How does a small helical protein grip a surface that mixes exposed rings, bare backbone and charges of both signs? The rings offer nonpolar faces to cover, but any polar group that gives up its water needs a new partner. This is the problem posed by a site built from strands and loops on a PemK family protein from Halobacteria.

The target: MSVERGDVVWSDDPFKDGAAGRPWLVLNDEMHPFGDEQHMAVALSTSGHDAAIPIREADWIDGGTPKRSYVLPWAIHSPQRADVTHRQGRLDAAIVTRTVEQLLAYIEPDE

The starting design, a 75-residue minibinder: SFFERQSRISEEEGVSEKSYYRFLFENFLWFIADDADDDDEAEELEALAAEMAGLLEAGDYEELFRLLEEFWNSR

Backbone model:
């Protein structure tokens, strides 16, 4: 299974005990020094929040989720490649860019 | 549909039948995590989840898929 920036993958949820997983949007590209073994990703959710990025049907290049979903730019995880069980789809580059911009806004210091 | 798109990806990626249906079941669990409106609905969804888990363990994927499809058509 090949996993690239913009792919949505099913993997473990580090904040939940048990077997339940969730979909994750992969943000890293080939510059990741360990990109063959792990990813940089943010969670998808079925619950909206004012800061969440709504996903429209047209934003899916491939695949999708069973319910309308949102990208959570603050919900960061580094899934191990071995723990990724499925490629669930791929989101359009514009959603990925918007997600990265919002994530960076949370991290970059104020001027 | 979601099922048609996931079936196509599963075939392209060479995912085993067991892994594919476990993935569909896990998506169901993810979906219902926030969907119950009261304690009675939560109990009904938990019972349905337990039935689906048993079907997955038994390898009864045809029945598991029927339950999943019926659930999504009701939403």
């Amino acid at each position: 299974m090949s996993v690239e920036r913009g792919d949505v993958v099913w993997s473990d949820d580090p904040f939940k005990d048990g077997a339940a997983g969730r979909p994750w949007l992969v943000l890293n590209d080939e510059m990741h020094p360990f990109g063959d073994e792990q990813h940089m990703a943010v969670a998808l959710s079925t619950s909206g929040h004012d800061a969440a990025i709504p996903i429209r049907e047209a934003d899916w290049i491939d695949g999708g989720t069973p319910k309308r979903s949102y990208v959570l730019p603050w919900a960061i995880h580094s899934p191990q490649r071995a723990d990724v069980t499925h490629r669930q789809g791929r989101l359009d580059a514009a959603i990925v860019t918007r997600t990265v911009e919002q994530l960076l806004a949370y991290i970059e210091p104020d001027e | 549909s979601f099922f048609e798109r996931q079936s196509r990806i599963s075939e392209e990626e060479g995912v085993s039948e067991k892994s594919y249906y476990r993935f569909l079941f896990e998506n169901f669990l993810w979906f219902i995590a926030d969907d119950a409106d009261d304690d009675d609905e939560a109990e009904e969804l938990e019972a349905l989840a337990a039935e689906m888990a048993g079907l997955l363990e038994a390898g009864d994927y045809e029945e598991l898929f029927r339950l999943l499809e019926e659930f999504w058509n009701s939403r």

Every structure and binding effect here is a computer prediction, and none is measured. Each step makes one or more replacements in the best binder so far, called the parent, and is judged against it.

At the outset, the binder's first helix lies along the target's Asp62 to Pro66 loop and reaches target Arg87. Its second helix crosses target His86, Gln88 and Trp10, with binder Trp30 resting against Trp10, Arg22, Pro23 and nearby residues. Its fourth helix touches target Pro66.

If you try Ile9Tyr in the binder's first helix, what outcome for binding do you anticipate?

Prediction: A decline. Ile9 rests against target Asp62 and Arg87. Tyrosine keeps Asp62 and reaches Gly63, Gln88 and Gly89, but leaves Arg87, while binder Ser19 loses its backbone hydrogen bond to target His86. The large ring may fit only by shifting its surroundings. Ile9 stays.

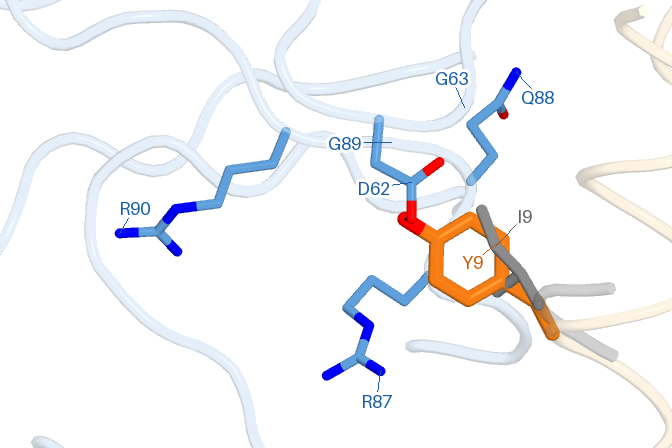
Ile9Tyr near target Asp62, Arg87 and Gln88, with the old side chain gray, the new one orange and target residues blue. Here and below, any dashes link polar atoms that lie close in one sampled model; only those that persist from model to model count as bonds in the text.

Is the Phe23Thr variant a poorer binder than the parent?

Prediction: Yes, a poorer binder. From the second helix, Phe23 spans target Trp10, His86 and Gln88, whereas threonine reaches only His86. Binder Val15 also loses hold of His86, and binder Arg8 its salt bridge to target Asp62. A small polar side chain probably cannot cover this broad patch, and Phe23 remains.

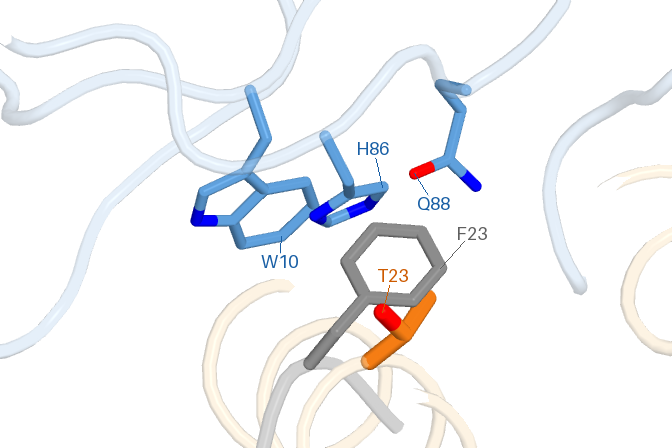
Phe23Thr beside target Trp10, His86 and Gln88.

How would you describe the impact of Glu13Arg on binding?

Prediction: Negative, most likely. Glu13, in the first helix, forms a salt bridge with target Arg87. The new arginine still touches Arg87, but sets one positive charge beside another. Trading attraction for repulsion is the likely cost, and the parent keeps its glutamate.

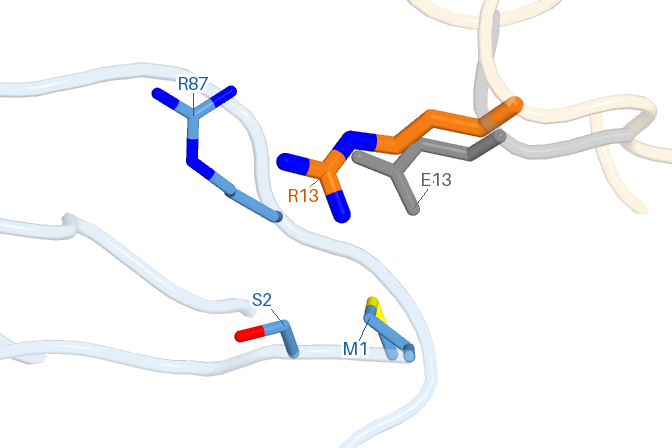
Glu13Arg with target Arg87, Met1 and Ser2.

Does Ile9Phe strengthen binding?

Prediction: It doesn't; it weakens it. Phenylalanine retains isoleucine's partners, target Asp62 and Arg87, and adds Gly63, Gln88 and Gly89, so touching more of the target is no guarantee. Since both rings fare poorly, their bulk or shape seems a likelier culprit than tyrosine's hydroxyl. The parent is unchanged.

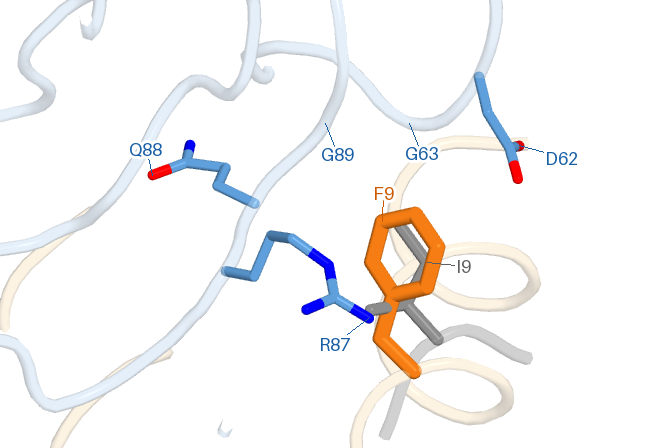
Ile9Phe among target Asp62, Gly63, Arg87, Gln88 and Gly89.

How is the thermodynamic favourability of binding affected by Ser19Pro?

Prediction: It is essentially unaffected. Ser19, early in the second helix, hydrogen bonds to target His86 through both side chain and backbone, while proline makes no lasting contact. Those bonds may be worth little more than bonds to water, and proline is often tolerated near the start of a helix. With nothing gained, Ser19 stays.

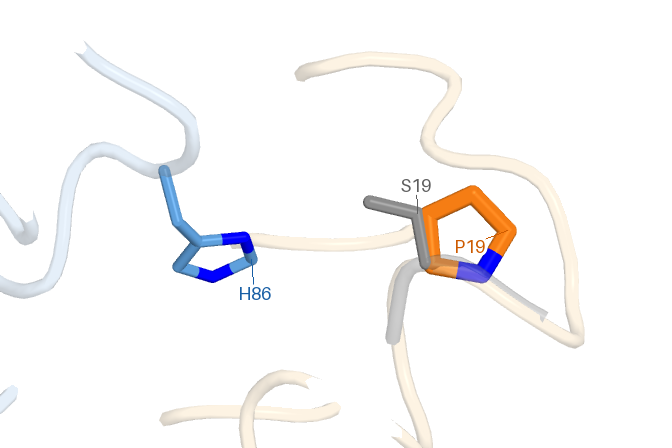
Ser19Pro next to target His86.

What would you expect from Arg5Gln + Glu13Arg + Glu26Leu + Asn27Phe?

Prediction: A steep decline, with no dependable placement of the binder on the target. In the parent, Arg5 and Glu13 pair with target Glu57 and Arg87, while Glu26 and Asn27 in the second helix hydrogen bond to target Trp10 and Gln88. Removing these polar partnerships together may be too much, though the blame cannot be divided. The set is dropped.

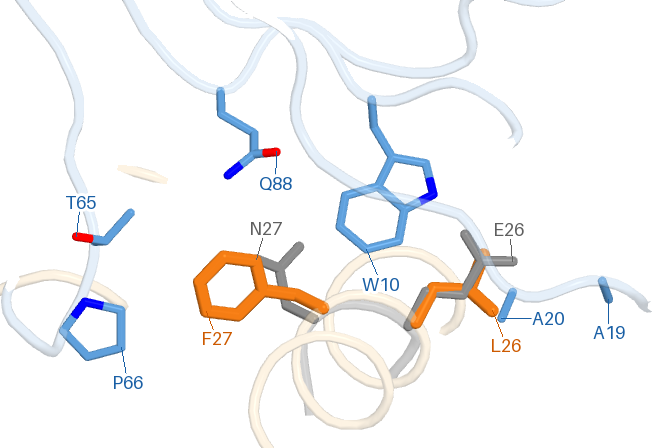
Asn27Phe and Glu26Leu near target Trp10, Pro66 and Gln88.

Does Ile9Pro make a poorer binder than the parent?

Prediction: Yes, a far poorer one. Proline gives up isoleucine's contacts with target Asp62 and Arg87, and the salt bridges of binder Arg8 and Glu13 vanish too. Lacking a backbone NH, proline in mid-helix probably distorts the segment that carries these residues. Ile9 is retained.

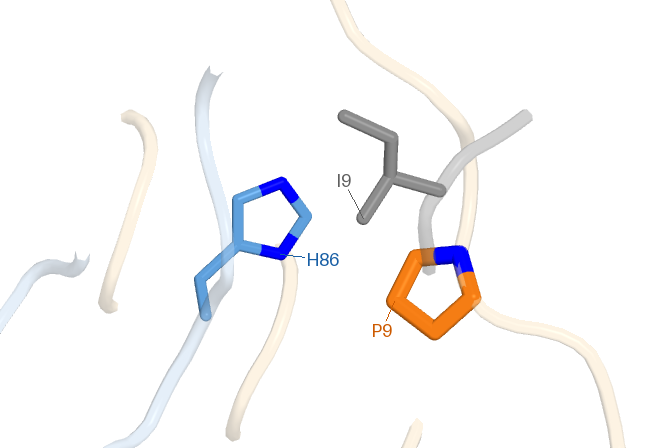
Ile9Pro with target His86, the old binder laid onto the new pose.

What impact does Trp72Met, in the fourth helix, have on binding?

Prediction: Positive, most likely. Methionine rests on target Pro66 just as tryptophan does, and now binder Trp30 and Phe31 touch that proline too. A slimmer nonpolar side chain may let these neighbours close in around the ring. This design becomes the parent.

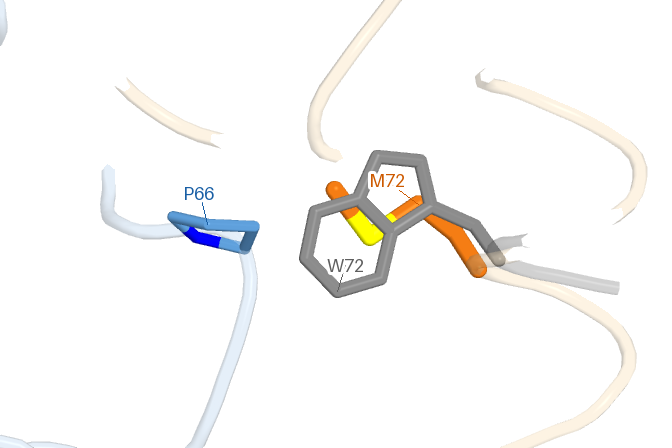
Trp72Met against target Pro66.

With Met72 in place, does Ile9Phe raise binding?

Prediction: It doesn't; it lowers it sharply. The ring again extends beyond target Asp62 and Arg87 to Gly63, Gln88 and Gly89. The contacts do not explain why the penalty is larger this time, but the result supports a poor fit for aromatics here. The parent keeps Ile9.

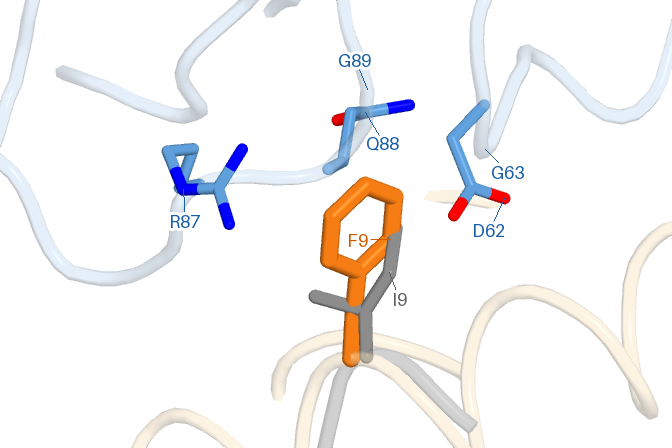
Ile9Phe in the Met72 parent, with target Asp62, Gly63, Arg87, Gln88 and Gly89.

What happens to the favourability of binding with Glu12Phe + Phe23Leu + Glu26Val + Phe31Glu?

Prediction: It goes far down, and the binder's position becomes uncertain. Removing Glu12 could relieve repulsion from target Asp62. However, the set also takes away Phe23's ring and Glu26's hydrogen bond at target Trp10, and puts a charge where Phe31 meets target Pro66 and Lys67. Any of these could contribute, and none is carried forward.

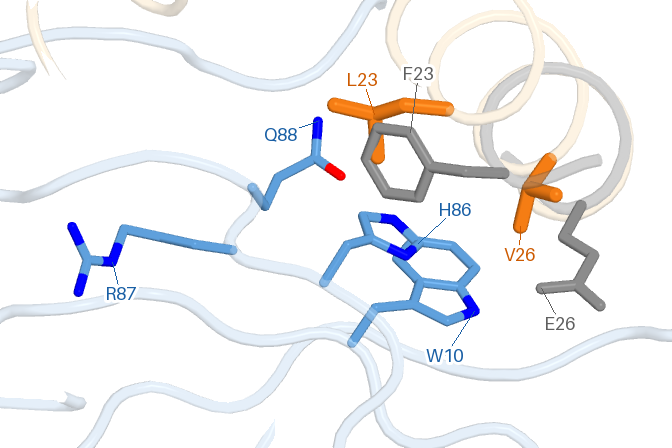
Phe23Leu and Glu26Val near target Trp10, His86 and Gln88.

If you try Arg5His + Glu13Asp + Met72Phe + Arg75Phe, what do you anticipate?

Prediction: An improvement. His5 still touches target Gly63, though without arginine's hydrogen bond there or its salt bridge to Glu57. Asp13 preserves the bridge to target Arg87, and binder Glu12 now joins it, no longer crowding the like charge of target Asp62. Phe72 stays on target Pro66, while the terminal position 75 makes no stable contact before or after. Better charge pairing may help, but no single replacement can take the credit. All four enter the new parent.

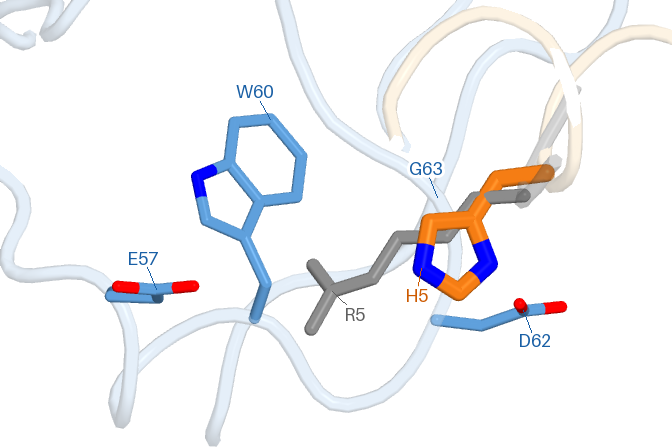
Arg5His with target Glu57, Trp60, Asp62 and Gly63.

Is the Ala33Asp variant a poorer binder than this parent?

Prediction: No, a roughly equivalent binder. Ala33, in the second helix, only grazes target Lys16, and aspartate forms a salt bridge with it. At the edge of an interface, where water screens charges, such a pair probably earns little. Ala33 stays.

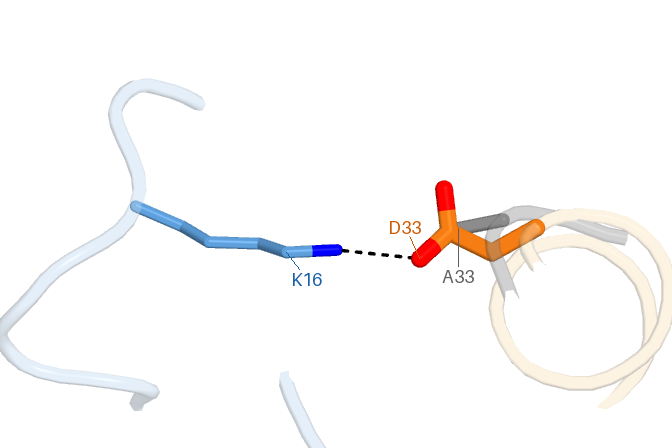
Ala33Asp beside target Lys16.

How would you describe the effect of Phe31Val, also in the second helix?

Prediction: Positive, most likely. Valine keeps phenylalanine's contacts with target Pro66 and Lys67, and binder Phe75 now settles against Lys67, whose long hydrocarbon stem can support a ring. The smaller side chain plausibly makes room for this while remaining nonpolar. Val31 is carried forward.

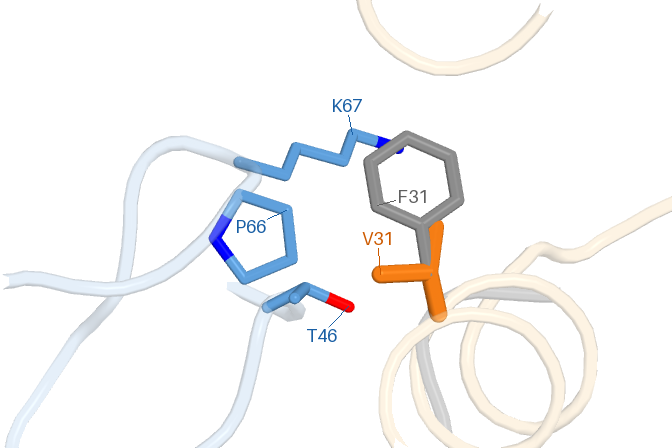
Phe31Val with target Thr46, Pro66 and Lys67.

Does Ile9Val increase binding?

Prediction: It doesn't; it reduces it. Both side chains touch target Arg87, and binder His5 even gains hydrogen bonds to target Asp62 and the Gly63 backbone, so the contacts offer no clear explanation. Perhaps valine underfills a space that the rings overfill. Ile9 remains.

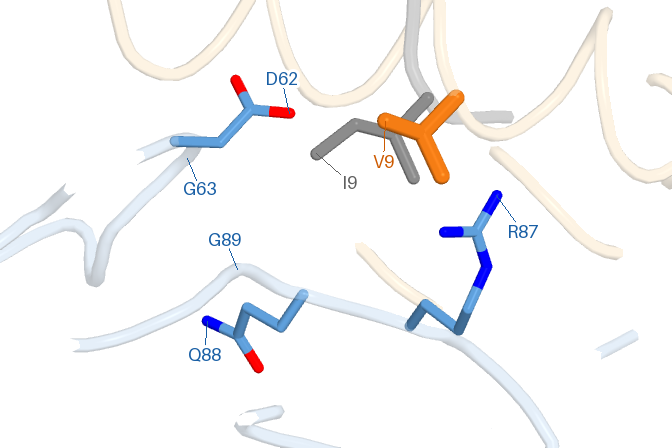
Ile9Val near target Asp62, Gly63 and Arg87.

How does Asn73Glu affect the favourability of binding?

Prediction: It is about the same. Neither asparagine nor glutamate at this fourth-helix position has a persistent partner on the target, so the added charge presumably just meets water. The parent stands.

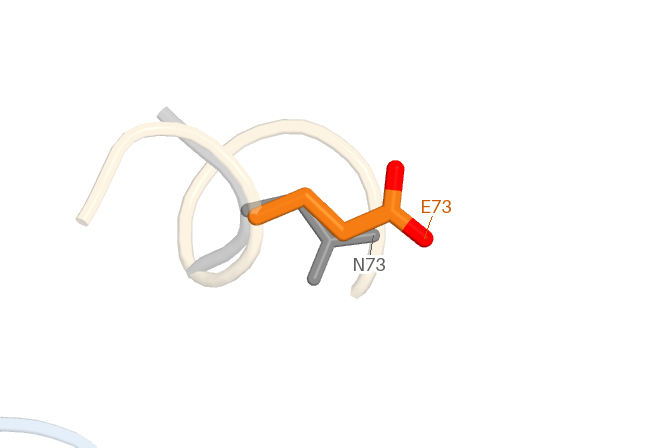
Asn73Glu, with no target residue close enough to be drawn.

What outcome do you expect from Phe2Val + Ile9Val + Asp13Gly + Asn27Val?

Prediction: A large decline. Phe2 covers target Gly64, Thr65 and Pro66, but valine reaches only Pro66. Positions 9 and 13 let go of target Arg87, as does binder Glu12. Val27 still touches target Trp10 and Pro66 but cannot make asparagine's hydrogen bond to Gln88, and binder Gln6 loses its bonds to the target backbone. The first helix seems to lose much of its grip, though the individual shares are unknown. The set is discarded.

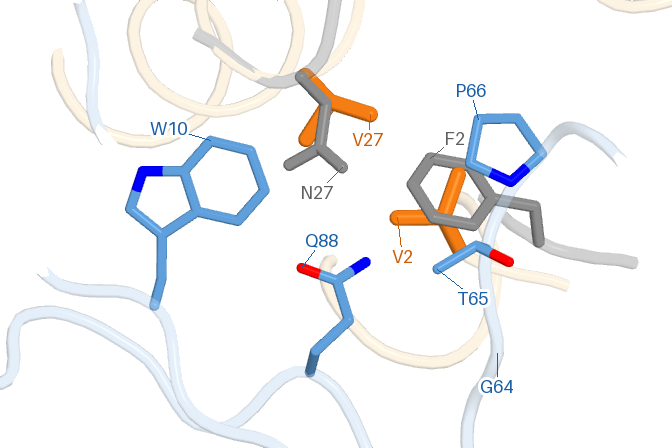
Phe2Val and Asn27Val with target Trp10, Gly64, Thr65, Pro66 and Gln88.

Is the Asp34Glu variant a poorer binder than the parent?

Prediction: No, about an equal one. Late in the second helix, Asp34 makes a backbone hydrogen bond with target Ser47. The longer glutamate instead forms a salt bridge to target Arg22 and hydrogen bonds to Ser45 and Thr46, while binder Trp30 loses target Leu44. That loss and the cost of shedding water may cancel the gains. Asp34 stays.

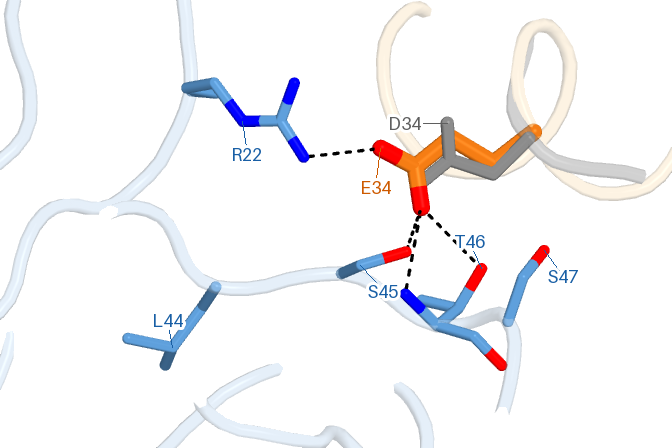
Asp34Glu with target Arg22, Ser45, Thr46 and Ser47.

What is the impact of Phe23Ala on binding?

Prediction: Negative, most likely. Like threonine, alanine keeps target His86 but cannot reach Trp10 or Gln88, and binder Val15 and Ser19 lose their contacts with His86. A polar and a nonpolar small residue both fall short, which suggests that the ring's size matters. Phe23 is kept.

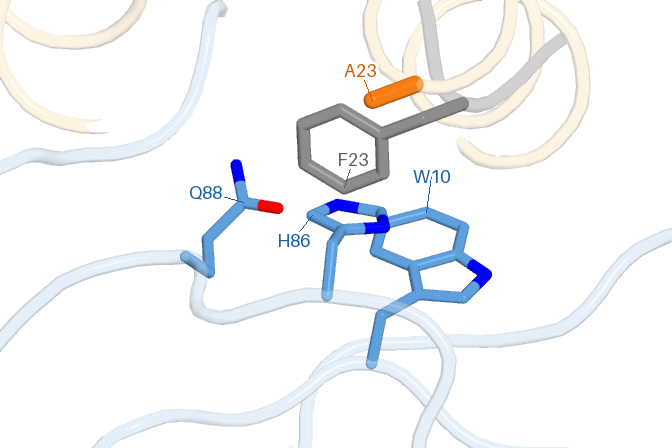
Phe23Ala beside target Trp10, His86 and Gln88.

The best design overall is the one made by Phe31Val, differing from the start by Arg5His + Glu13Asp + Phe31Val + Trp72Phe + Arg75Phe. It is predicted to bind far better than the starting design, with a confidently modelled interface.

Its sequence: SFFEHQSRISEEDGVSEKSYYRFLFENFLWVIADDADDDDEAEELEALAAEMAGLLEAGDYEELFRLLEEFFNSF

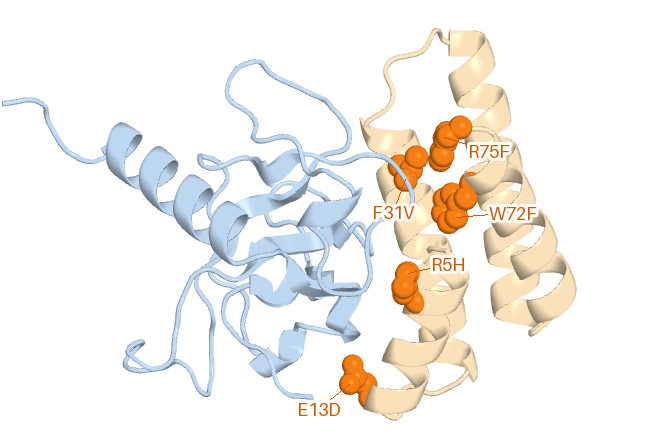
The whole final complex, with the target pale blue, the binder pale orange and the side chains that differ from the start as orange spheres.

What, then, does this target want? The predictions favor a broad aromatic side chain at binder position 23, spanning target Trp10, His86 and Gln88. At position 9 they favor isoleucine against target Arg87, with an acidic residue at 13, and possibly 12, to meet that arginine's charge. Around target Pro66 and Lys67 they favor nonpolar side chains that leave room for each other: valine at 31, and methionine or phenylalanine at 72 in place of tryptophan.

Binder Phe2 and Trp30 provide further modelled packing, and Gln6, Glu26 and Asn27 provide hydrogen bonds, although none is tested alone. Extra charge at 33 or 73, a longer acid at 34 and the hydrogen bonds of Ser19 make little predicted difference. The predictions argue against a ring, proline or valine at 9, a small residue at 23 and a positive charge at 13 facing target Arg87.